Designing a minibinder for a RelE/ParE family toxin

A phenylalanine on a strand near the start of the target chain marked the middle of this site, with helices on either side. The target was a type II toxin-antitoxin system RelE/ParE family toxin from a Candidatus Woesearchaeota archaeon. All structures and binding changes here were computed predictions, not observations.

Target: MYAVFRTEKFDKELIKQFSKEEQRRVENFEKKQLAENPHVGDPLGHMFFREKKVGGKRVYFLIYDDVRAVLMVAVSDKKAQQETIDEIKGRLEDYHEIVKESIKQHGEYGHP

Starting 84-residue binder: MTESEIASELSARARRFFEERGLEFLPFASASLASGLPRRILGRVFPKDGDDDAPGVFIKVTVESRESAEEAFERALREAVARL

Predicted structure:
Amino acid sequence: MYAVFRTEKFDKELIKQFSKEEQRRVENFEKKQLAENPHVGDPLGHMFFREKKVGGKRVYFLIYDDVRAVLMVAVSDKKAQQETIDEIKGRLEDYHEIVKESIKQHGEYGHP
Amino acid sequence: MTESEIASELSARARRFFEERGLEFLPFASASLASGLPRRILGRVFPKDGDDDAPGVFIKVTVESRESAEEAFERALREAVARL
Repeated sequence: MYAVFRTEKFDKELIKQFSKEEQRRVENFEKKQLAENPHVGDPLGHMFFREKKVGGKRVYFLIYDDVRAVLMVAVSDKKAQQETIDEIKGRLEDYHEIVKESIKQHGEYGHP
Repeated sequence: MTESEIASELSARARRFFEERGLEFLPFASASLASGLPRRILGRVFPKDGDDDAPGVFIKVTVESRESAEEAFERALREAVARL
């Protein structure tokens, strides 16, 4: 299974832009699709960078197969799609660092 | 409450807890409940009056079953202090 993380920005944008019903659809998408097999939605120039449409809006996520993780990074409406894609592409290395730190155990070892 | 509202509230409470104790907590990510992980906020902790160049420490605030958020904050505080 894949670990699913959200950036703080993603959470704030969901609260501002998505109804509670739409937010629950995103939660279900994370649980029923992304955690099991994240290779869904539409690729955005890279196979690891995808979008999923929700009620005419979009959620954007990055897939990290090497560590079996997904990072939810942004949302947009249709009008802001290209701008949002461009912003995400400009921060890909930063997002990778966030995922590495999110998976890593600080101060404790997680050995079975 | 939605998952986003819960995560934002927990981050705000954690930030306030550390600030009251002379530390700055800068959250950057959380584990989604879809992951099956304990509720977990990830961020960096810095001394508020420290050197601007000091790197701070990565701290994971994990609220385990049957514990309060304050118990998790206390545990995270002890880890931060030991590492700063």

That phenylalanine was target Phe5. The binder's first strand paired with the target strand from Val4 to Arg6. Its first helix lay against target Asp11, Ile15 and Glu27, and its other strands reached target Glu101 and Ser102. The starting design served as the initial running best.

Given A7L+F28G+L37H+E79R, the mutant was expected to fall short of the running best in binding. Binder Phe28 had rested on target Ile98, and binder Leu37 on target Phe5, while the other positions only grazed the target. Glycine removes a ring and histidine adds polarity, so lost hydrophobic packing was a plausible cause. The mutant could not be placed reliably, leaving its new contacts unknown.

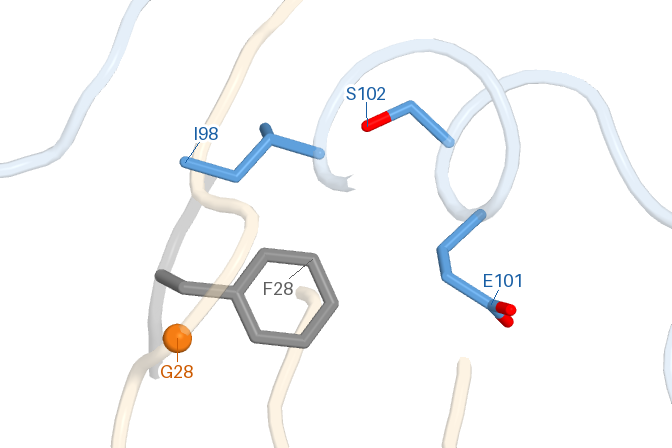
F28G near target Ile98, Glu101 and Ser102, overlaid on the earlier pose, with the old side chain gray, the new one orange and target residues blue. Each close-up shows one of several predicted models, with close polar atoms joined by dashes; the text goes by what most predictions agree on, which may be fewer bonds.

The T2D+S8A+P55E+L77Y mutant was built from the running best and was predicted to bind far more weakly. Binder Thr2 had lain against target Lys20 and hydrogen-bonded to target Gln23. The other positions made little or no contact, though they could have affected the fold. With no dependable pose, the cause stayed open.

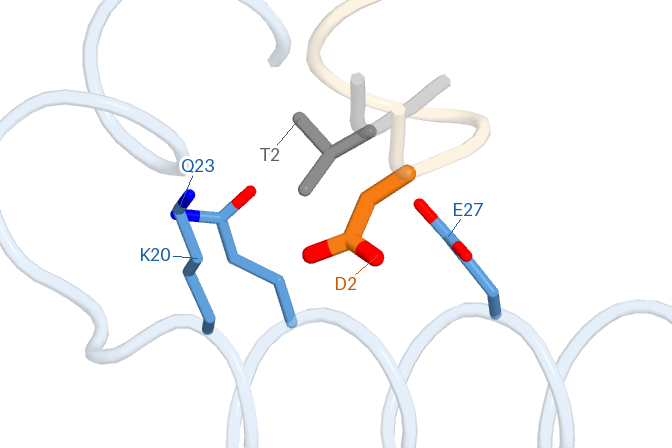
T2D near target Lys20, Gln23 and Glu27.

Consider S4D+A7I+S30D+S35P, which was predicted to hurt binding. Binder Ser4 had hydrogen-bonded to target Arg6 and Asp11, so aspartate there risked repulsion from Asp11. Binder Ser30 had paired with the backbone of target Arg6, and aspartate is a poor strand former. Proline also removed the hydroxyl of binder Ser35, which had bonded to the backbone of target Val4. The mutant's placement was uncertain.

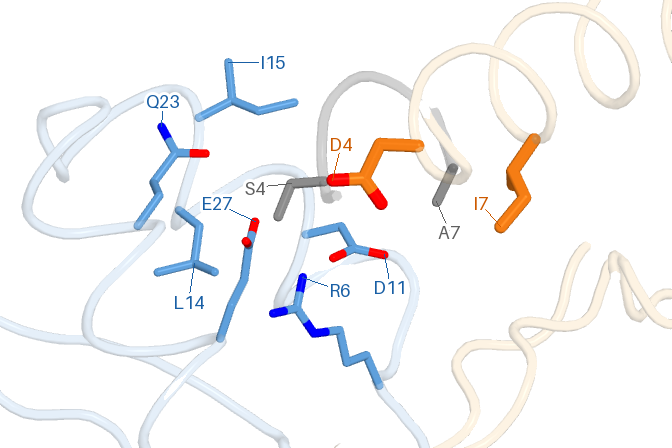
S4D and A7I near target Arg6, Asp11 and Ile15, overlaid on the earlier pose.

With S4D+P27I+E79N, expected binding fell far below the running best, and no trustworthy pose emerged. Binder Pro27 and Glu79 had hardly met the target. Suspicion therefore returned to a negative charge beside target Asp11, although the accompanying edits prevented a firm assignment.

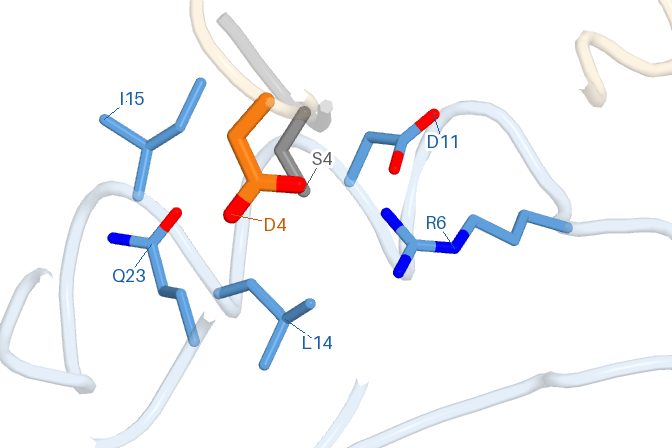
S4D near target Arg6, Asp11 and Ile15, overlaid on the earlier pose.

The P27E+S30E+F58H+K60G mutant came out as a weaker predicted binder, with an unresolved pose. It added acids along the binder strand that ran past target Glu8. It also replaced binder Phe58, which had leaned on target Glu101, and put a flexible glycine into the third strand. Repulsion or a looser sheet could have contributed.

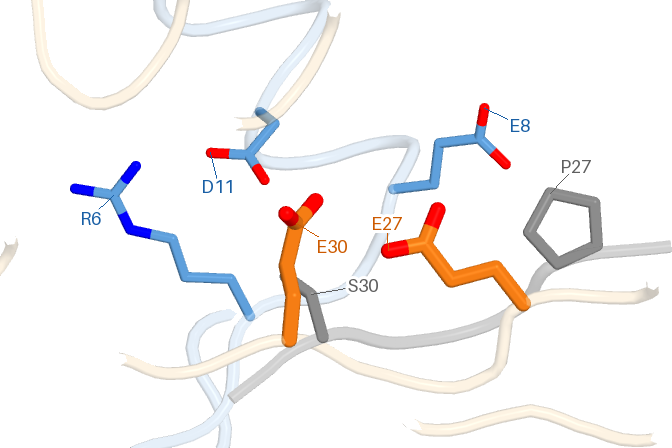
S30E and P27E near target Arg6, Glu8 and Asp11.

As for A29G+A34V+F58I, it reduced predicted binding. Binder Ala34 had fitted against target Glu30 and Lys31, where valine may have been too bulky. Glycine may have loosened the binder's pairing strand, and isoleucine removed the flat ring beside target Glu101. The modelled complex was too uncertain to test these ideas.

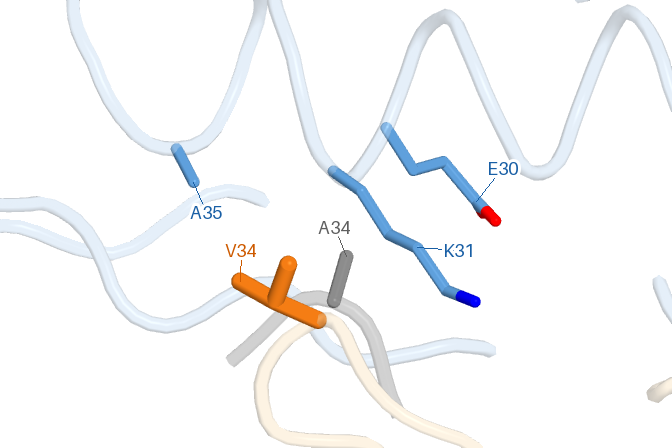
A34V near target Glu30, Lys31 and Ala35.

Given P27A+A29K+S32A+R83D, the mutant was expected to bind far less well than the running best. Binder Ser32 had paired with target Val4 and hydrogen-bonded to target Glu30. Alanine can keep backbone bonds but has no hydroxyl. Meanwhile, a long lysine replaced binder Ala29 close to target Arg6, risking crowding and repulsion. No reliable pose separated these possibilities.

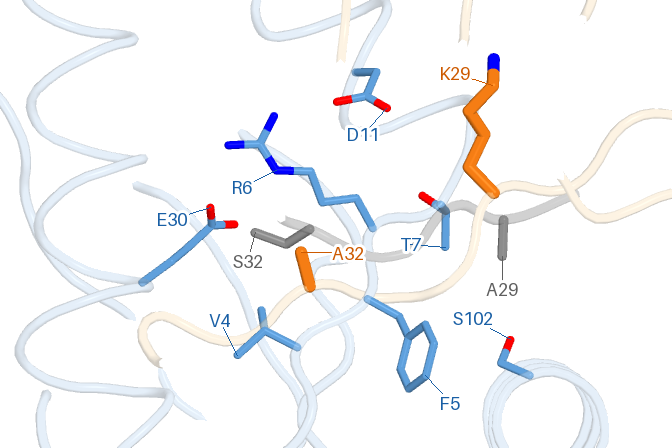
S32A and A29K near target Val4, Arg6 and Glu30, overlaid on the earlier pose.

The E5T+R15E+K60H mutant, also built from the running best, was much the weaker binder in the prediction, and its position was unclear. Binder Glu5 had lain on target Ile15, contact that a shorter threonine might lose. Binder Arg15 had only brushed target Glu8, but charges act at a distance, so the reversal may have turned attraction into repulsion.

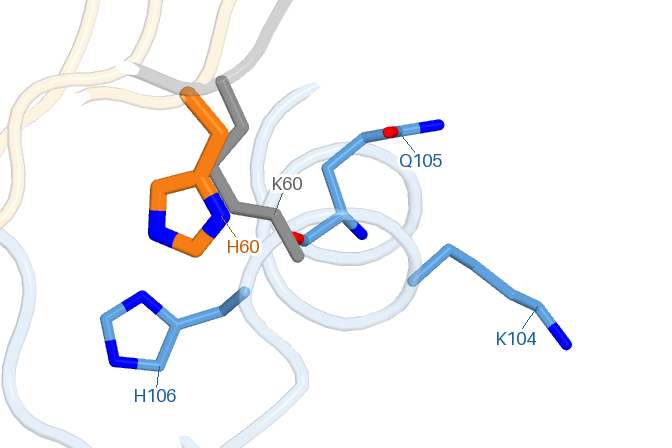
K60H near target Lys104, Gln105 and His106.

Take E5F+F28S+S30D, which hurt computed binding. Serine removed the binder ring from target Ile98, and aspartate again entered the strand opposite target Arg6. Backbone bonds need no particular side chain, but side chains influence how readily a strand forms. Both edits were suspects, though the new contacts could not be established.

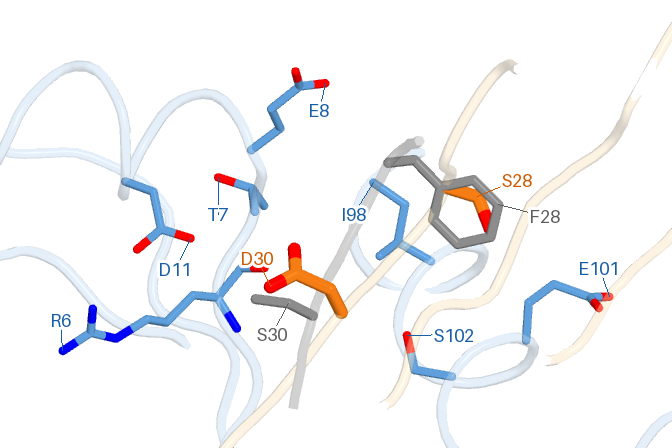
F28S and S30D near target Arg6, Glu8 and Ile98, overlaid on the earlier pose.

With E5L+F28L+E79D, the mutant was expected to trail the running best by a wide margin, and it lacked a credible pose. Leucine offered hydrophobic side chains toward target Ile15 and Ile98, both reasonable on paper. Shape at binder position 28, or charge at position 5, may have mattered more than greasiness alone.

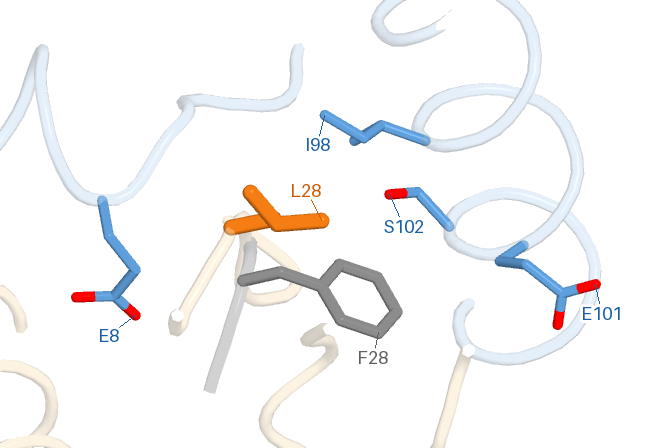
F28L near target Glu8, Ile98 and Glu101.

The E5D+S32D+F58H mutant was the weaker binder by prediction. Aspartate shortened the binder's reach toward target Ile15 at position 5, and at position 32 put an acid where serine had bonded to target Glu30. Histidine made the binder ring beside target Glu101 smaller and more polar. Where the mutant sat remained doubtful.

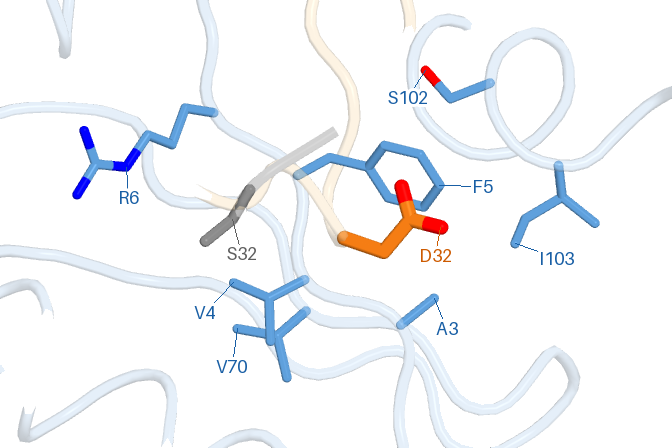
S32D near target Val4, Phe5 and Arg6, overlaid on the earlier pose.

Turning to E5D+S32D+E79L, predicted binding again suffered, with no settled pose. Binder Phe58 was intact this time, and binder Glu79 had been peripheral. That pointed toward the shared aspartates, perhaps through repulsion from target Glu30, without distinguishing between them.

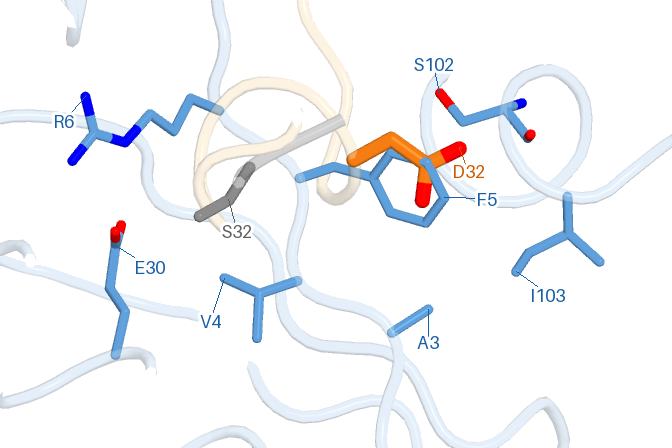
S32D near target Val4, Arg6 and Glu30, overlaid on the earlier pose.

Given M1Y+S4H+F28L, the mutant was expected to fall short of the running best. Binder Met1 had made no lasting contact. Histidine demanded more room than binder Ser4 beside target Asp11 and Ile15, and the ring on target Ile98 was again removed. Crowding was plausible, but the pose was too unsure to show it.

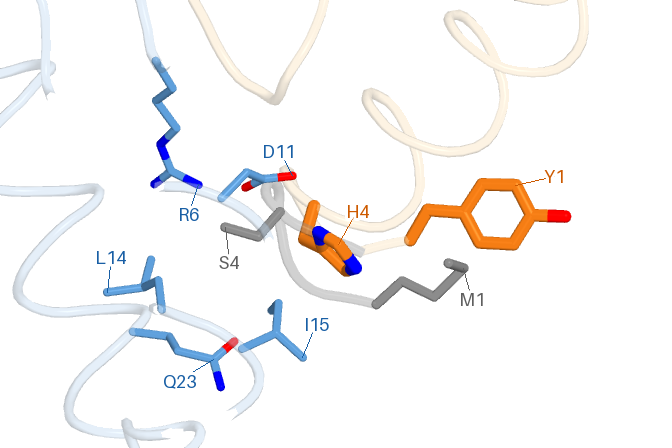
S4H and M1Y near target Arg6, Asp11 and Ile15.

The M1E+S4A+S30T mutant was built from the running best and was predicted to be the far stronger binder. The pose shifted. Binder Ala4 gave up serine's hydrogen bonds and nestled against target Asp11, Leu14 and Ile15, suggesting that this spot suited a small nonpolar group. Binder Thr30 kept the backbone pairing with target Arg6, and threonine's branched side chain generally favors strands. Binder Glu1 gained a hydrogen bond to target Arg24 involving backbone.

Elsewhere, binder Glu3 formed a salt bridge with target Lys31, binder Arg40 hydrogen-bonded to target His106, and binder Leu42 reached target Phe5. The gain may thus have come from reseating the whole binder, and no single edit could be credited. All three were carried forward in the new running best.

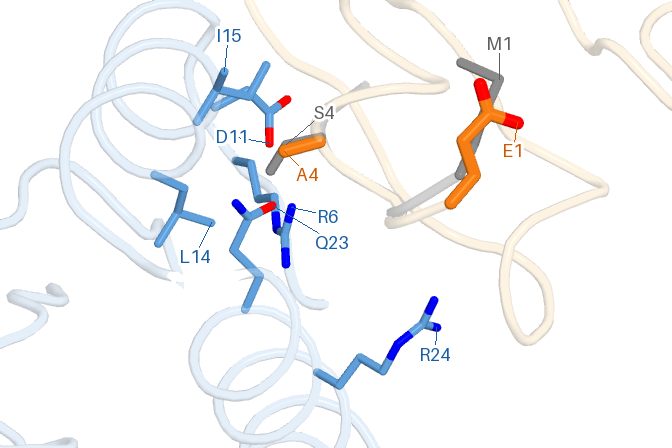
S4A and M1E near target Asp11, Leu14, Ile15 and Arg24.

Consider E1L+E3H+A4F, which was predicted to hurt binding greatly. Histidine removed the acid through which binder Glu3 bridged to target Lys31, although it also relieved like-charge proximity to target Glu27 and Glu30. Phenylalanine forced a large ring where binder Ala4 had met target Leu14. Crowding and the lost bridge were likely suspects, but no firm pose was available.

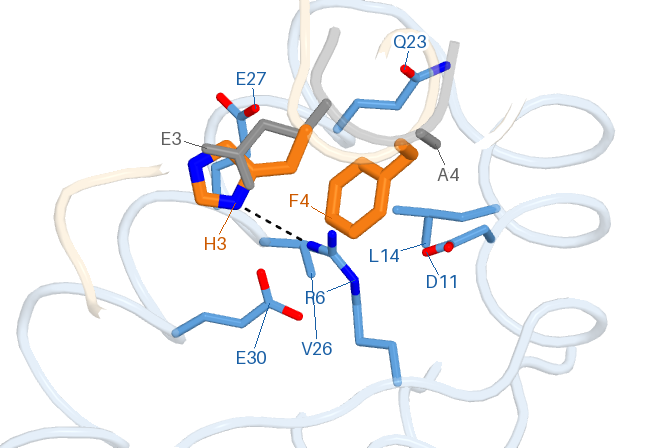
A4F and E3H near target Asp11, Leu14, Glu27 and Glu30.

With P27R+T30Y+G43Y+F58N, expected binding fell short of the running best. Binder Arg27 gained a salt bridge to target Asp11 and a hydrogen bond to the backbone of target Thr7, while binder Tyr30 preserved the strand pairing. However, binder Asn58 traded packing on target Glu101 and Gln105 for a hydrogen bond to Glu101. Binder Glu3 lost its bridge to target Lys31, along with its unfavorable acidic neighbors, and binder Tyr43 made no steady contact. The new polar bonds apparently did not repay the losses.

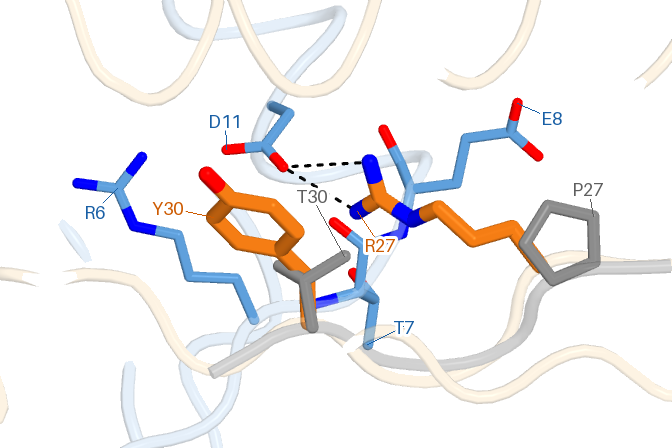
T30Y and P27R near target Arg6, Thr7, Glu8 and Asp11.

The E19R+S32A+L42F+I59V mutant was a stronger predicted binder than the running best. Binder Phe42 kept leucine's contacts with target Phe5, Ser102 and Gln105 and extended to target His106. A broader ring plausibly filled this surface better, though that edit was not isolated. Binder Arg19 and Val59 had no lasting target contact. Binder Ser32 had only skimmed target Lys31 since the pose shifted, so alanine sacrificed little. This mutant became the running best, with all four edits.

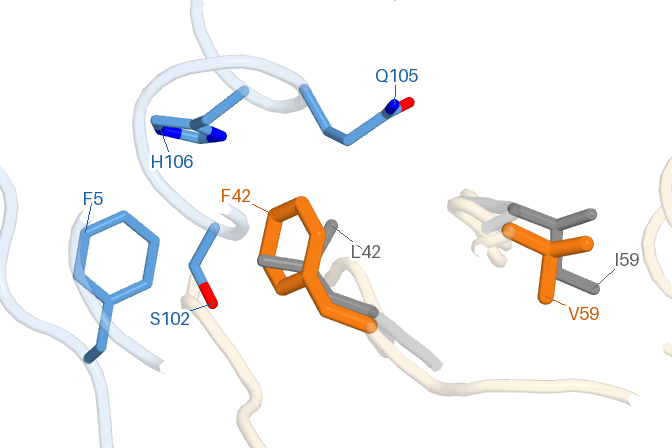
L42F and I59V near target Phe5, Ser102, Gln105 and His106.

As for E1Y+A4Y+F28S+F42Q, it lowered predicted binding sharply and left the pose undetermined. Tyrosine put bulk into the space beside target Leu14. Serine and glutamine removed the binder rings covering target Ile98 and Phe5. Crowding at one end and lost packing at the other could each have contributed.

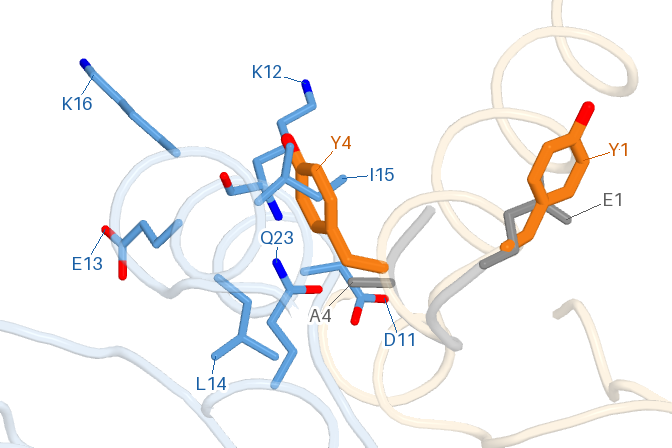
A4Y and E1Y near target Asp11, Leu14 and Ile15, overlaid on the earlier pose.

Given A4S+T30S+F42P, the mutant was expected to bind far more weakly than the running best. It adopted a different pose. Binder Ser4 left its patch and only grazed target Lys104, binder Ser30 exchanged its pairing with target Arg6 for a bond to target Ser102, and binder Pro42 hardly touched target Glu8. Both serines had suited the original pose, so proline, which disrupts strands and removed the aromatic ring, may have driven the displacement.

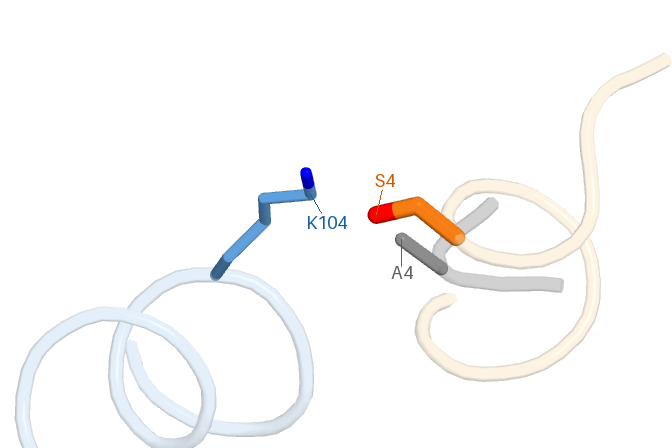
A4S near target Lys104, with the old binder overlaid on the new pose.

The overall best design carried M1E+S4A+S30T together with E19R+S32A+L42F+I59V. It was predicted to bind far better than the start, with a confidently modelled interface.

Final binder: ETEAEIASELSARARRFFRERGLEFLPFATAALASGLPRRIFGRVFPKDGDDDAPGVFVKVTVESRESAEEAFERALREAVARL

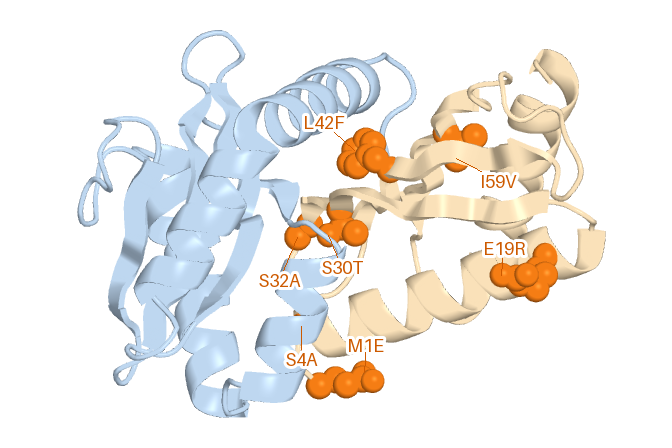
The final complex, with the target pale blue, the binder pale orange and side chains that differ from the start as orange spheres.

The predictions favored a binder that paired a strand with target Arg6 and packed on both sides of it. At binder position 30, they favored threonine, with Ala31 resting on target Phe5. At position 4, they favored a small nonpolar side chain against target Asp11, Leu14 and Ile15. Phenylalanines were preferred at position 28 against target Ile98 and Glu101, at 42 against target Phe5, Ser102, Gln105 and His106, and at 58 against target Glu101.

Polar contacts completed the favored interface. Binder Glu3, Glu5 and Arg15 formed salt bridges with target Lys31, Lys20 and Glu8, respectively, while binder Thr2, Arg40 and Lys60 hydrogen-bonded to target Gln23, His106 and Gln105. The predictions argued against bulk or acid at binder position 4, acids at 30 and 32, glycine or proline substitutions in the contacting strands, and removal of the interface phenylalanines. Because every mutant combined several edits, these preferences remained inferences.